The target is a ricin B lectin domain-containing protein from Entomobryomorpha: MTRNHIWAKNSASRCAVVLILISIWSVSNTNAGMDEFLRDAMYSIQSASDRGYLTLRESPMNTYKIIQPEPWGNEKSQKWMVFDFQSIGLYDFTPVMFNTTDNMVTYEASKNVYTFKRQWKVTLVTVDKYQIRNPESTLCLTNIGSYKEVTEKTCHPRLPLNQLWKFRMHKQ

The starting design is a 67-residue minibinder: MSERIREKLDALTRYFEERLPGVDPATLTDNQRHAYIAYRMFVKQGYLDYADEDVLDSALERLEAED

Backbone model:
Amino acid sequence: MTRNHIWAKNSASRCAVVLILISIWSVSNTNAGMDEFLRDAMYSIQSASDRGYLTLRESPMNTYKIIQPEPWGNEKSQKWMVFDFQSIGLYDFTPVMFNTTDNMVTYEASKNVYTFKRQWKVTLVTVDKYQIRNPESTLCLTNIGSYKEVTEKTCHPRLPLNQLWKFRMHKQ
Amino acid sequence: MSERIREKLDALTRYFEERLPGVDPATLTDNQRHAYIAYRMFVKQGYLDYADEDVLDSALERLEAED
């Protein structure tokens, strides 16, 4: 499925050619990135690289929350309500833990005061693996090691496993 | 389910079905959104095993803070 984007620039009907390429591109993105939307549910979120689960913790000085992959402990800090309120693939990740208003926020995102960093773009990219992207920066949530705060890095086109996540739904 | 928990679930339900019927979730404040998630999780989706008194009290206290 190779496309030559250059030929589109030489069309006599540039608007029509652009719309055709956009449609073809949209269909390809829909097929590759037409997210089978995650159902609004409770999930545990497992890294494809080391099988660690996204876990909410307090920072060492209790000054902010951190999110890091840890072995499965069946803790509320490893369980997330994942809601796409507007059905547009932007998900609110809310921990099930008591007494917290914190959504899933990385250290990089916590430096901004905008509420949009509390929502994540979730895209199915392989059979059972998702990218989780900051909708503002477009960076990918990245596992950099067990018990290490996750970071955001440029989404690598070869889909490295440390930028891929499995959503384990909890039964009602 | 205890009567205390049911009363708190009913309070969440009244807030989002009677006071804010048909609300666009994008317009909610942070406190309202957190309580809305509790309402969606416990009342609409039925995750009742997670509906303990502390979680419900936290949700309701957030709504009171908005009033």

The site centres on a hydrophobic patch of the target, formed by strand residues M42, M81 and F83 and loop residues F85, V96 and F98, with charged D40, K76, K79 and D92 around it. The binder lays its second helix across this patch, the following loop presents Y47 and Y50, and the third helix approaches target F98 and T101. Nothing here was measured: all structures and outcomes come from computational prediction. Each mutant is compared with the parent, the best design up to that point.

With I37V, predicted affinity is essentially unchanged. This second-helix residue rests on target M81, F83, F85 and T94, and valine reaches all of them, so isoleucine's extra carbon appears dispensable. The edit is not kept.

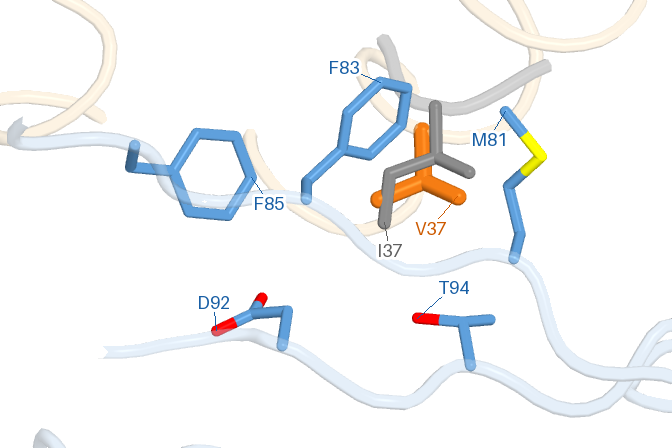
I37V beside target M81, F83, F85 and T94, with the old side chain gray, the new one orange and target residues blue. These views use one predicted model apiece and draw its polar contacts as dashes; the text counts only contacts that most of the models share.

The mutant combining D30W, H34N and Y47L is predicted to bind far worse, and cannot be placed reliably on the target. In the parent, D30 pairs with target R118, H34 hydrogen-bonds to the backbone of target T100, and Y47 lies among target M42, M81, K171 and Q172, bonding to the M42 and H170 backbones. Leucine has no hydroxyl to offer, but any of the edits could be responsible.

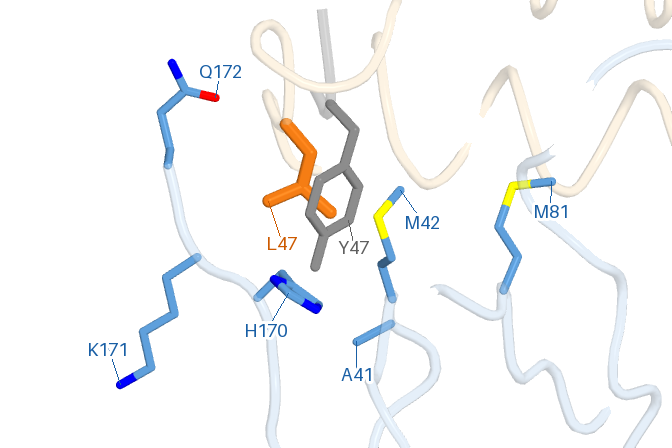
Y47L with target M42, M81, H170, K171 and Q172.

E61A makes no appreciable difference to predicted binding. Neither side chain at this third-helix position engages the target consistently, and the parent stays.

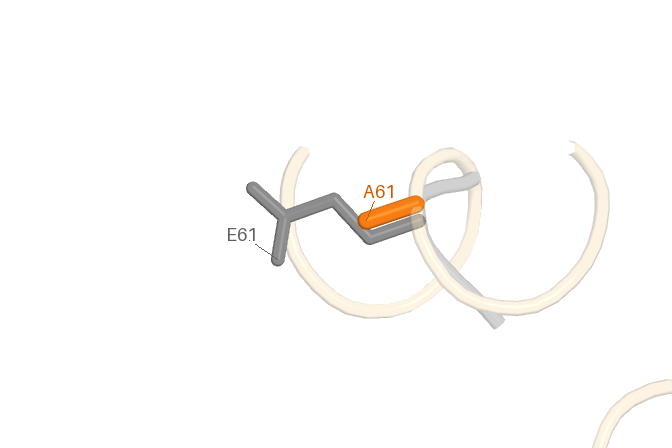
E61A, with no target residue near enough to draw.

For I37V, Q45K and V55A together, the predicted effect is negative. V37 exchanges target F83 for F98, K45 preserves the glutamine's hydrogen bonds to target D40 and Q172, and A55 still meets target F98. So much survives that the contacts do not explain the loss.

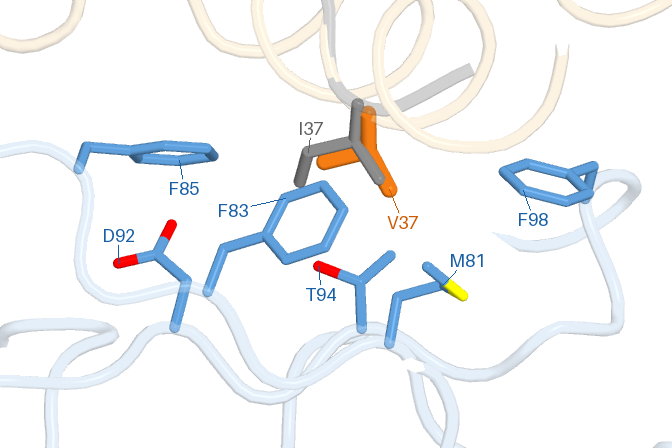
I37V with target M81, F83, F85, T94 and F98.

Combining D30W, I37V and Y47T makes the modelled interaction much weaker, with no dependable docking geometry. Valine was tolerated alone, which points toward the loss of D30's salt bridge to target R118, the loss of the Y47 ring, or both.

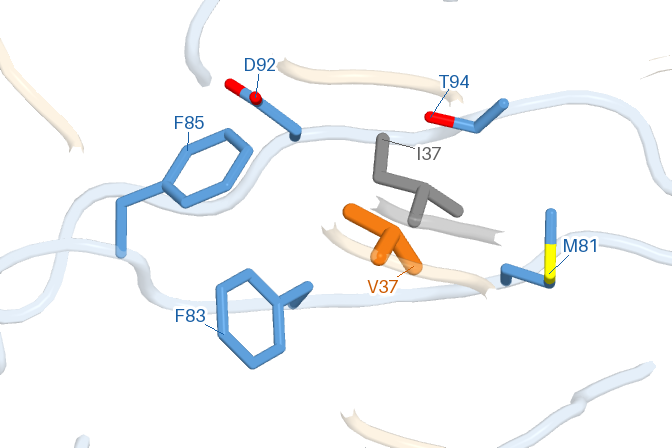
I37V with target M81, F83, F85, D92 and T94.

E3D leaves predicted affinity about where it was. The edit keeps the charge at a first-helix position that has no lasting contact with the target, and it is not carried forward.

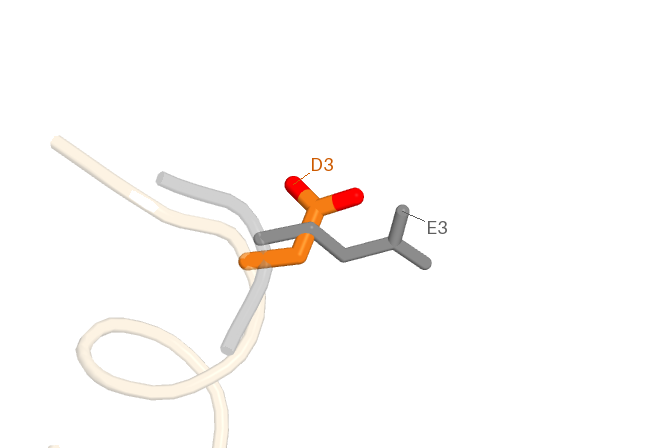
E3D, with no target residue in drawing range.

With I37V, A59I and E64A, predicted affinity increases. V37 keeps the same partners, target M81, F83, F85 and T94, while positions 59 and 64 in the third helix have no steady partner before or after. The gain may come indirectly, through the binder's own packing, but the contacts do not show its source. This mutant becomes the parent, with all three edits.

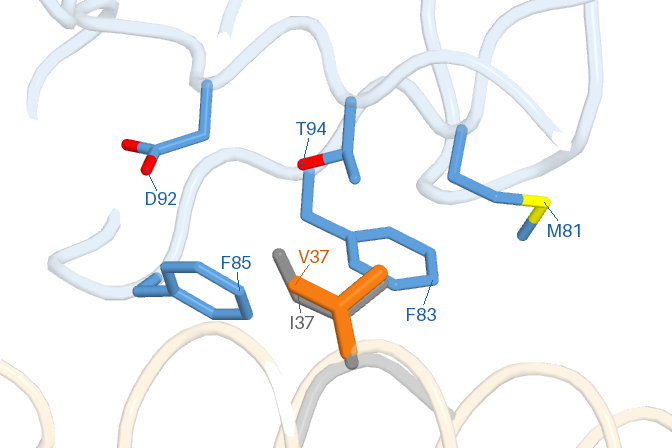
I37V against target M81, F83, F85 and T94.

H34V, Y47H and D52S together have a strongly negative predicted effect. V34 touches target F98 and T101 but cannot make the histidine's hydrogen bond to target T100. H47 holds none of the tyrosine's contacts around target M42 and H170, perhaps because it is shorter and more polar. Position 52 is unengaged in both this parent and the mutant, making the other edits likelier causes.

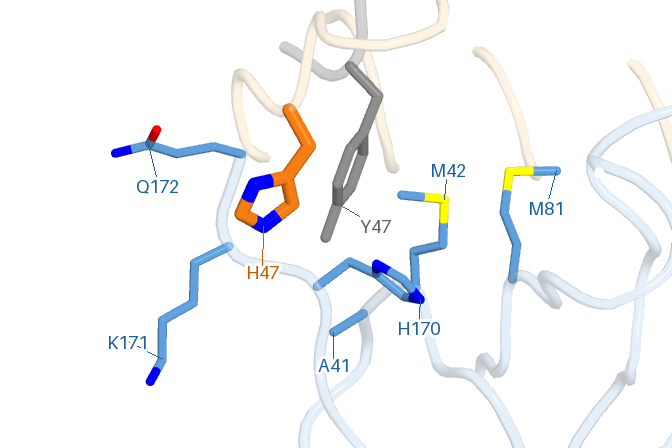
Y47H with target M42, M81, H170, K171 and Q172.

Predicted affinity decreases sharply with R33E, V37T and Y50M. In the second helix, R33 formed a salt bridge with target D92, whereas E33 pairs with target R118. T37 brings a hydroxyl to the hydrophobic patch and loses target M81 and F85, and M50 gives up the tyrosine's contacts with target K79 and V96. Binder P25 and Y36 also leave target F85, so the new salt bridge comes with a broad loss of packing.

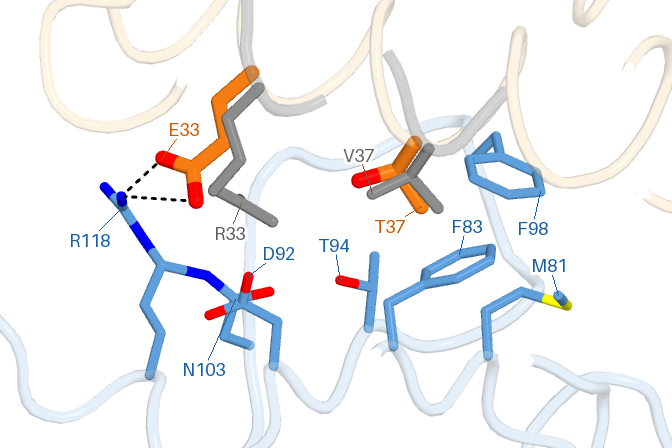
V37T and R33E with target M81, F83, D92, T94, F98 and R118.

The mutant carrying R33E, G46S and Y50L is predicted to bind much worse. Here E33 sits near target D92, replacing attraction with likely repulsion. L50 still meets target M42 and K79, but loses K76, V96 and the hydrogen bond to K79. Loop position 46 only grazes target Q172 either way, although replacing a glycine can strain a turn.

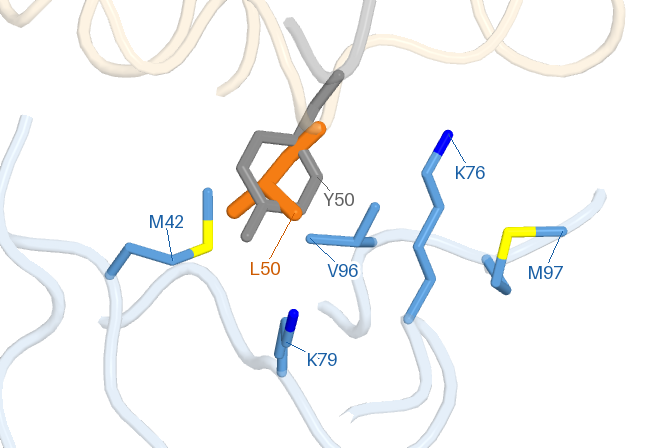
Y50L with target M42, K76, K79 and V96.

With P25F, Q45L and V55S, the modelled interaction gets far weaker and the binder's placement becomes uncertain. Loop residue P25 lay against target F85, Q45 hydrogen-bonded to target D40 and Q172, and V55 just brushed target M97 and F98. Losing proline's rigidity or glutamine's amide could each matter, but the effects cannot be separated.

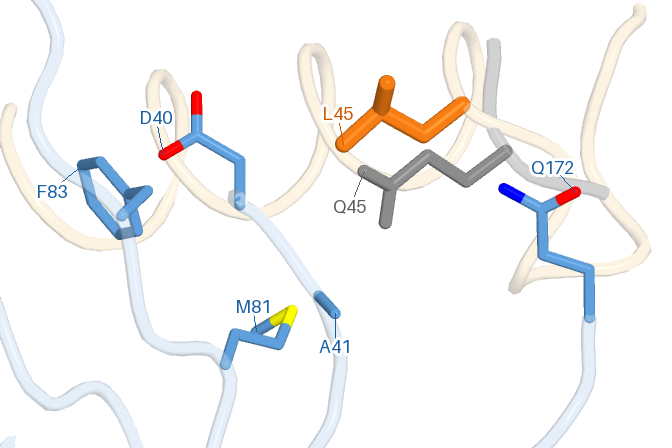
Q45L with target D40, A41, M81, F83 and Q172.

Y47L, Y50F and D52I bring a large decrease in predicted affinity, and no trustworthy complex emerges. The loop loses the hydroxyls of both tyrosines, which in the parent bond to the backbone of target M42 and H170 (Y47) and to target K79 (Y50). It also loses a charge at 52. Hydrophobicity alone seems insufficient for this loop.

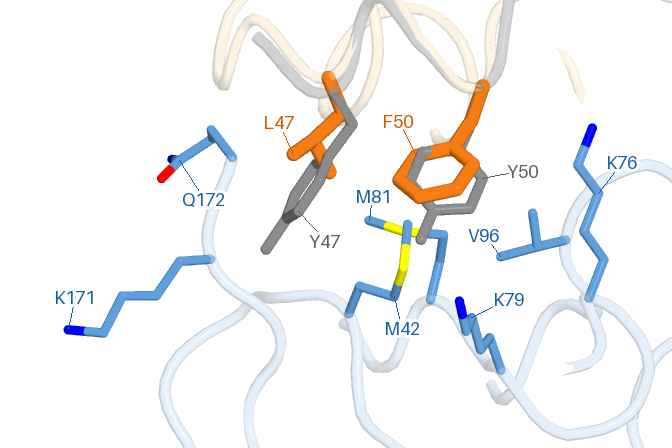
Y50F and Y47L, laid onto the parent's pose, with target M42, K76, K79, M81, V96, K171 and Q172.

D52Q by itself is predicted to bind worse. The aspartate has no stable target contact in this parent, and glutamine merely skims target K76, V96 and M97. D52 did pair with K76 in the starting design, so its charge may help, or its short side chain may suit the loop.

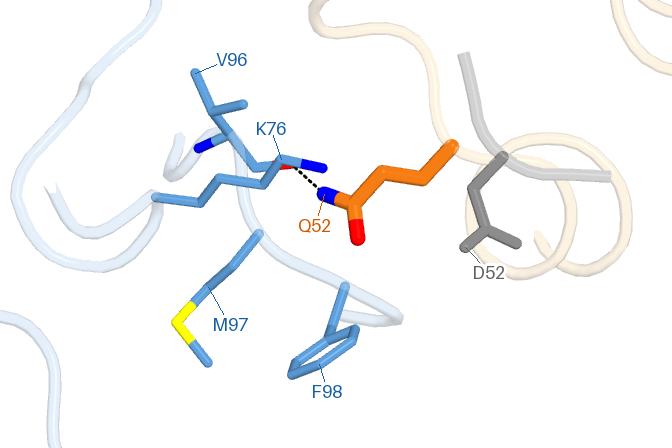
D52Q near target K76, V96, M97 and F98.

The predicted effect of R40Y, Y47S and V55I is strongly negative, and the binder shifts on the target. Y40 stays on target F83 but loses the arginine's salt bridge to target D40, while I55 makes only a glancing contact with target K76. Serine retains a hydroxyl at 47, yet scarcely reaches target Q172, suggesting that the ring is needed both to fill the space and to position that hydroxyl.

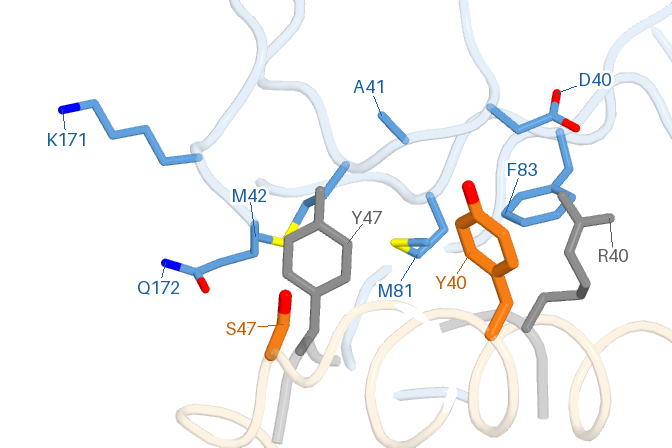
Y47S and R40Y with target D40, M42, M81, F83, K171 and Q172.

D30E, R33Y and M41I together make the modelled interaction much weaker. E30 remains peripheral, near target T101. Y33 meets target F83, F85 and K117, but substitutes a hydrogen bond for the salt bridge to target D92. Branched I41, in the second helix, trades target V96 for D40 and A41. Binder Y36 and V37 lose target F85, so the new ring may be displacing existing packing.

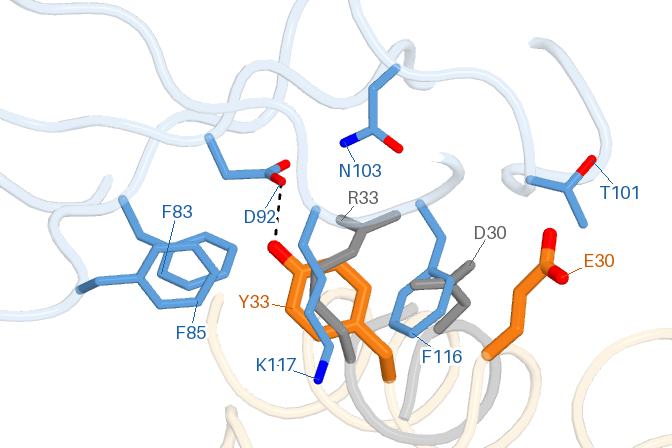
R33Y and D30E with target F83, F85, D92, T101 and K117.

With R40N alone, predicted affinity increases. Asparagine keeps the contact with target F83 and gives up the salt bridge to target D40. The binder settles differently: its M41 gains target A41 and F83, and its F42 gains target M81, while its V37 and M41 let go of target T94 and V96, respectively. The smaller side chain plausibly lets the helix sit better on the hydrophobic patch, outweighing an exposed ion pair. This mutant is the new parent.

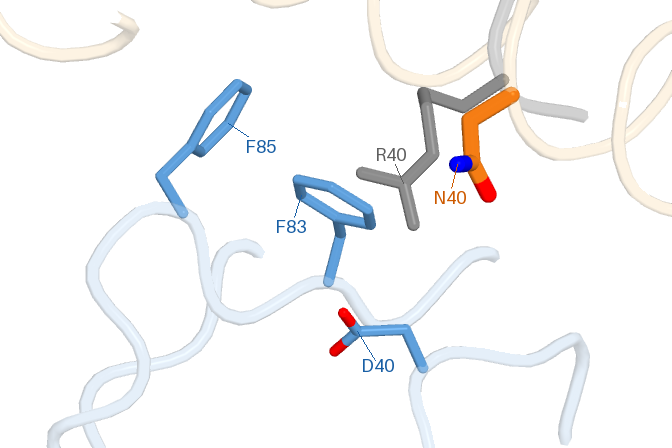
R40N with target D40, F83 and F85.

S58A has no clear predicted effect. The third-helix serine hydrogen-bonds to the backbone of target N99, which alanine cannot do. Binder R62 picks up a bond to the backbone of target T100, possibly compensating. The parent keeps its serine.

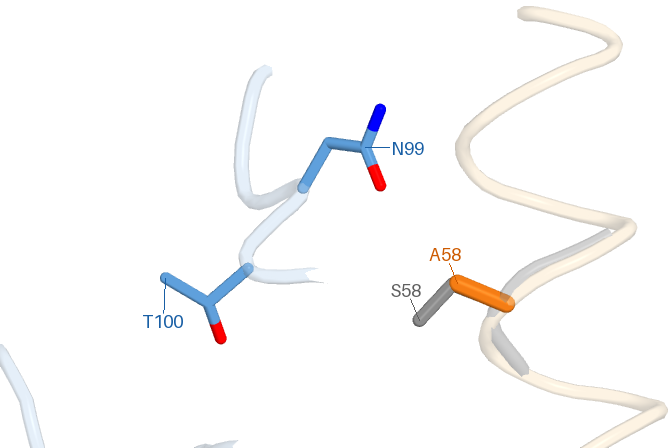
S58A beside target N99 and T100.

D52E is predicted to bind worse. In the current parent, D52 pairs with target K76 and lies against target M97. Glutamate preserves the salt bridge but loses M97, and the binder moves, undoing the contacts that its M41 and F42 gained with R40N. Since glutamine was also unfavorable, side-chain length seems to matter here, and charge alone is not enough.

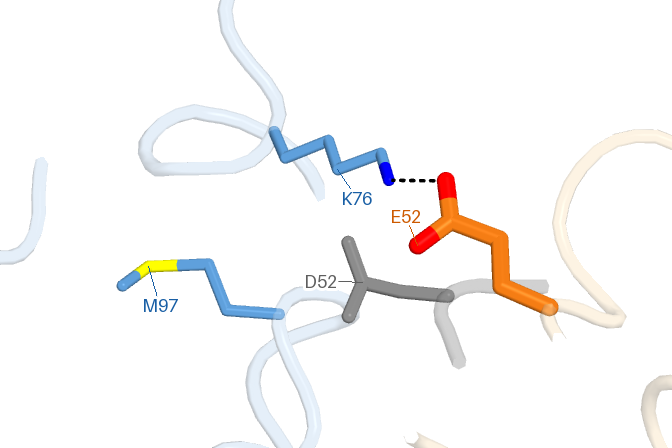
D52E with target K76 and M97.

H34R causes a large decrease in predicted affinity. In this parent the histidine rests on target F98, whereas arginine reaches to target M104. The binder shifts, its R33 leaving target F85 and its M41 leaving target A41 and F83. A long, charged side chain probably fits this part of the second helix poorly.

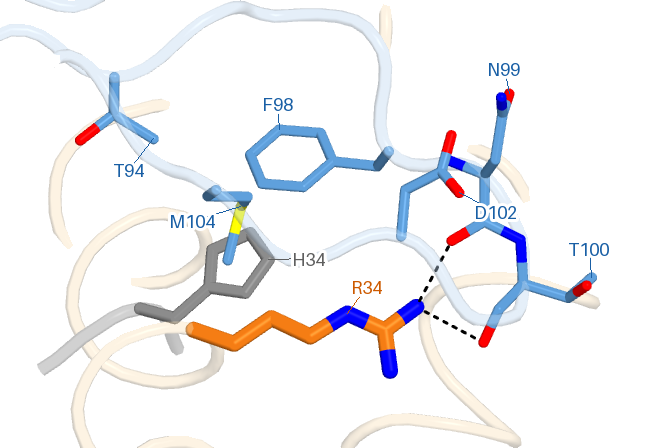
H34R with target T94, F98, N99, T100 and M104.

The best design overall carries I37V, R40N, A59I and E64A. It is predicted to bind far better than the start, and its interface is modelled with confidence: MSERIREKLDALTRYFEERLPGVDPATLTDNQRHAYVAYNMFVKQGYLDYADEDVLDSILERLAAED

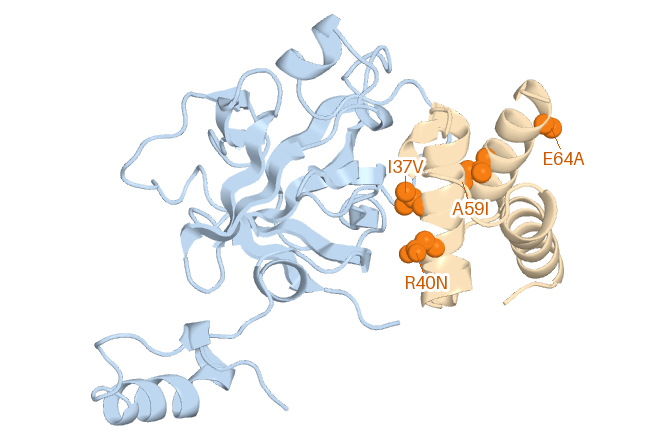
The final complex, with the target pale blue, the binder pale orange and the side chains that differ from the start as orange spheres.

For this target, the predictions favor a helix that presents hydrophobic side chains to target M81, F83 and F85, using binder Y36, V37, M41 and F42, with P25 at the edge. Valine or isoleucine serves at 37. At binder position 40, a compact asparagine is preferred to arginine, even at the cost of a salt bridge. Histidine suits 34, beside target F98, and arginine suits 33, opposite target D92.

Beyond that patch, the predictions favor Q45 bonding to the backbone of target D40, and tyrosines at 47 and 50, which in the final design combine packing on target M42 with hydrogen bonds around target H170. Every mutant that replaces R33, Y47 or Y50 is predicted to bind far worse, although each also carries other edits, so their individual importance is inferred. Position 52 does best with a short aspartate facing target K76. The clearest things to avoid, each tested alone, are glutamine or glutamate at 52 and arginine at 34.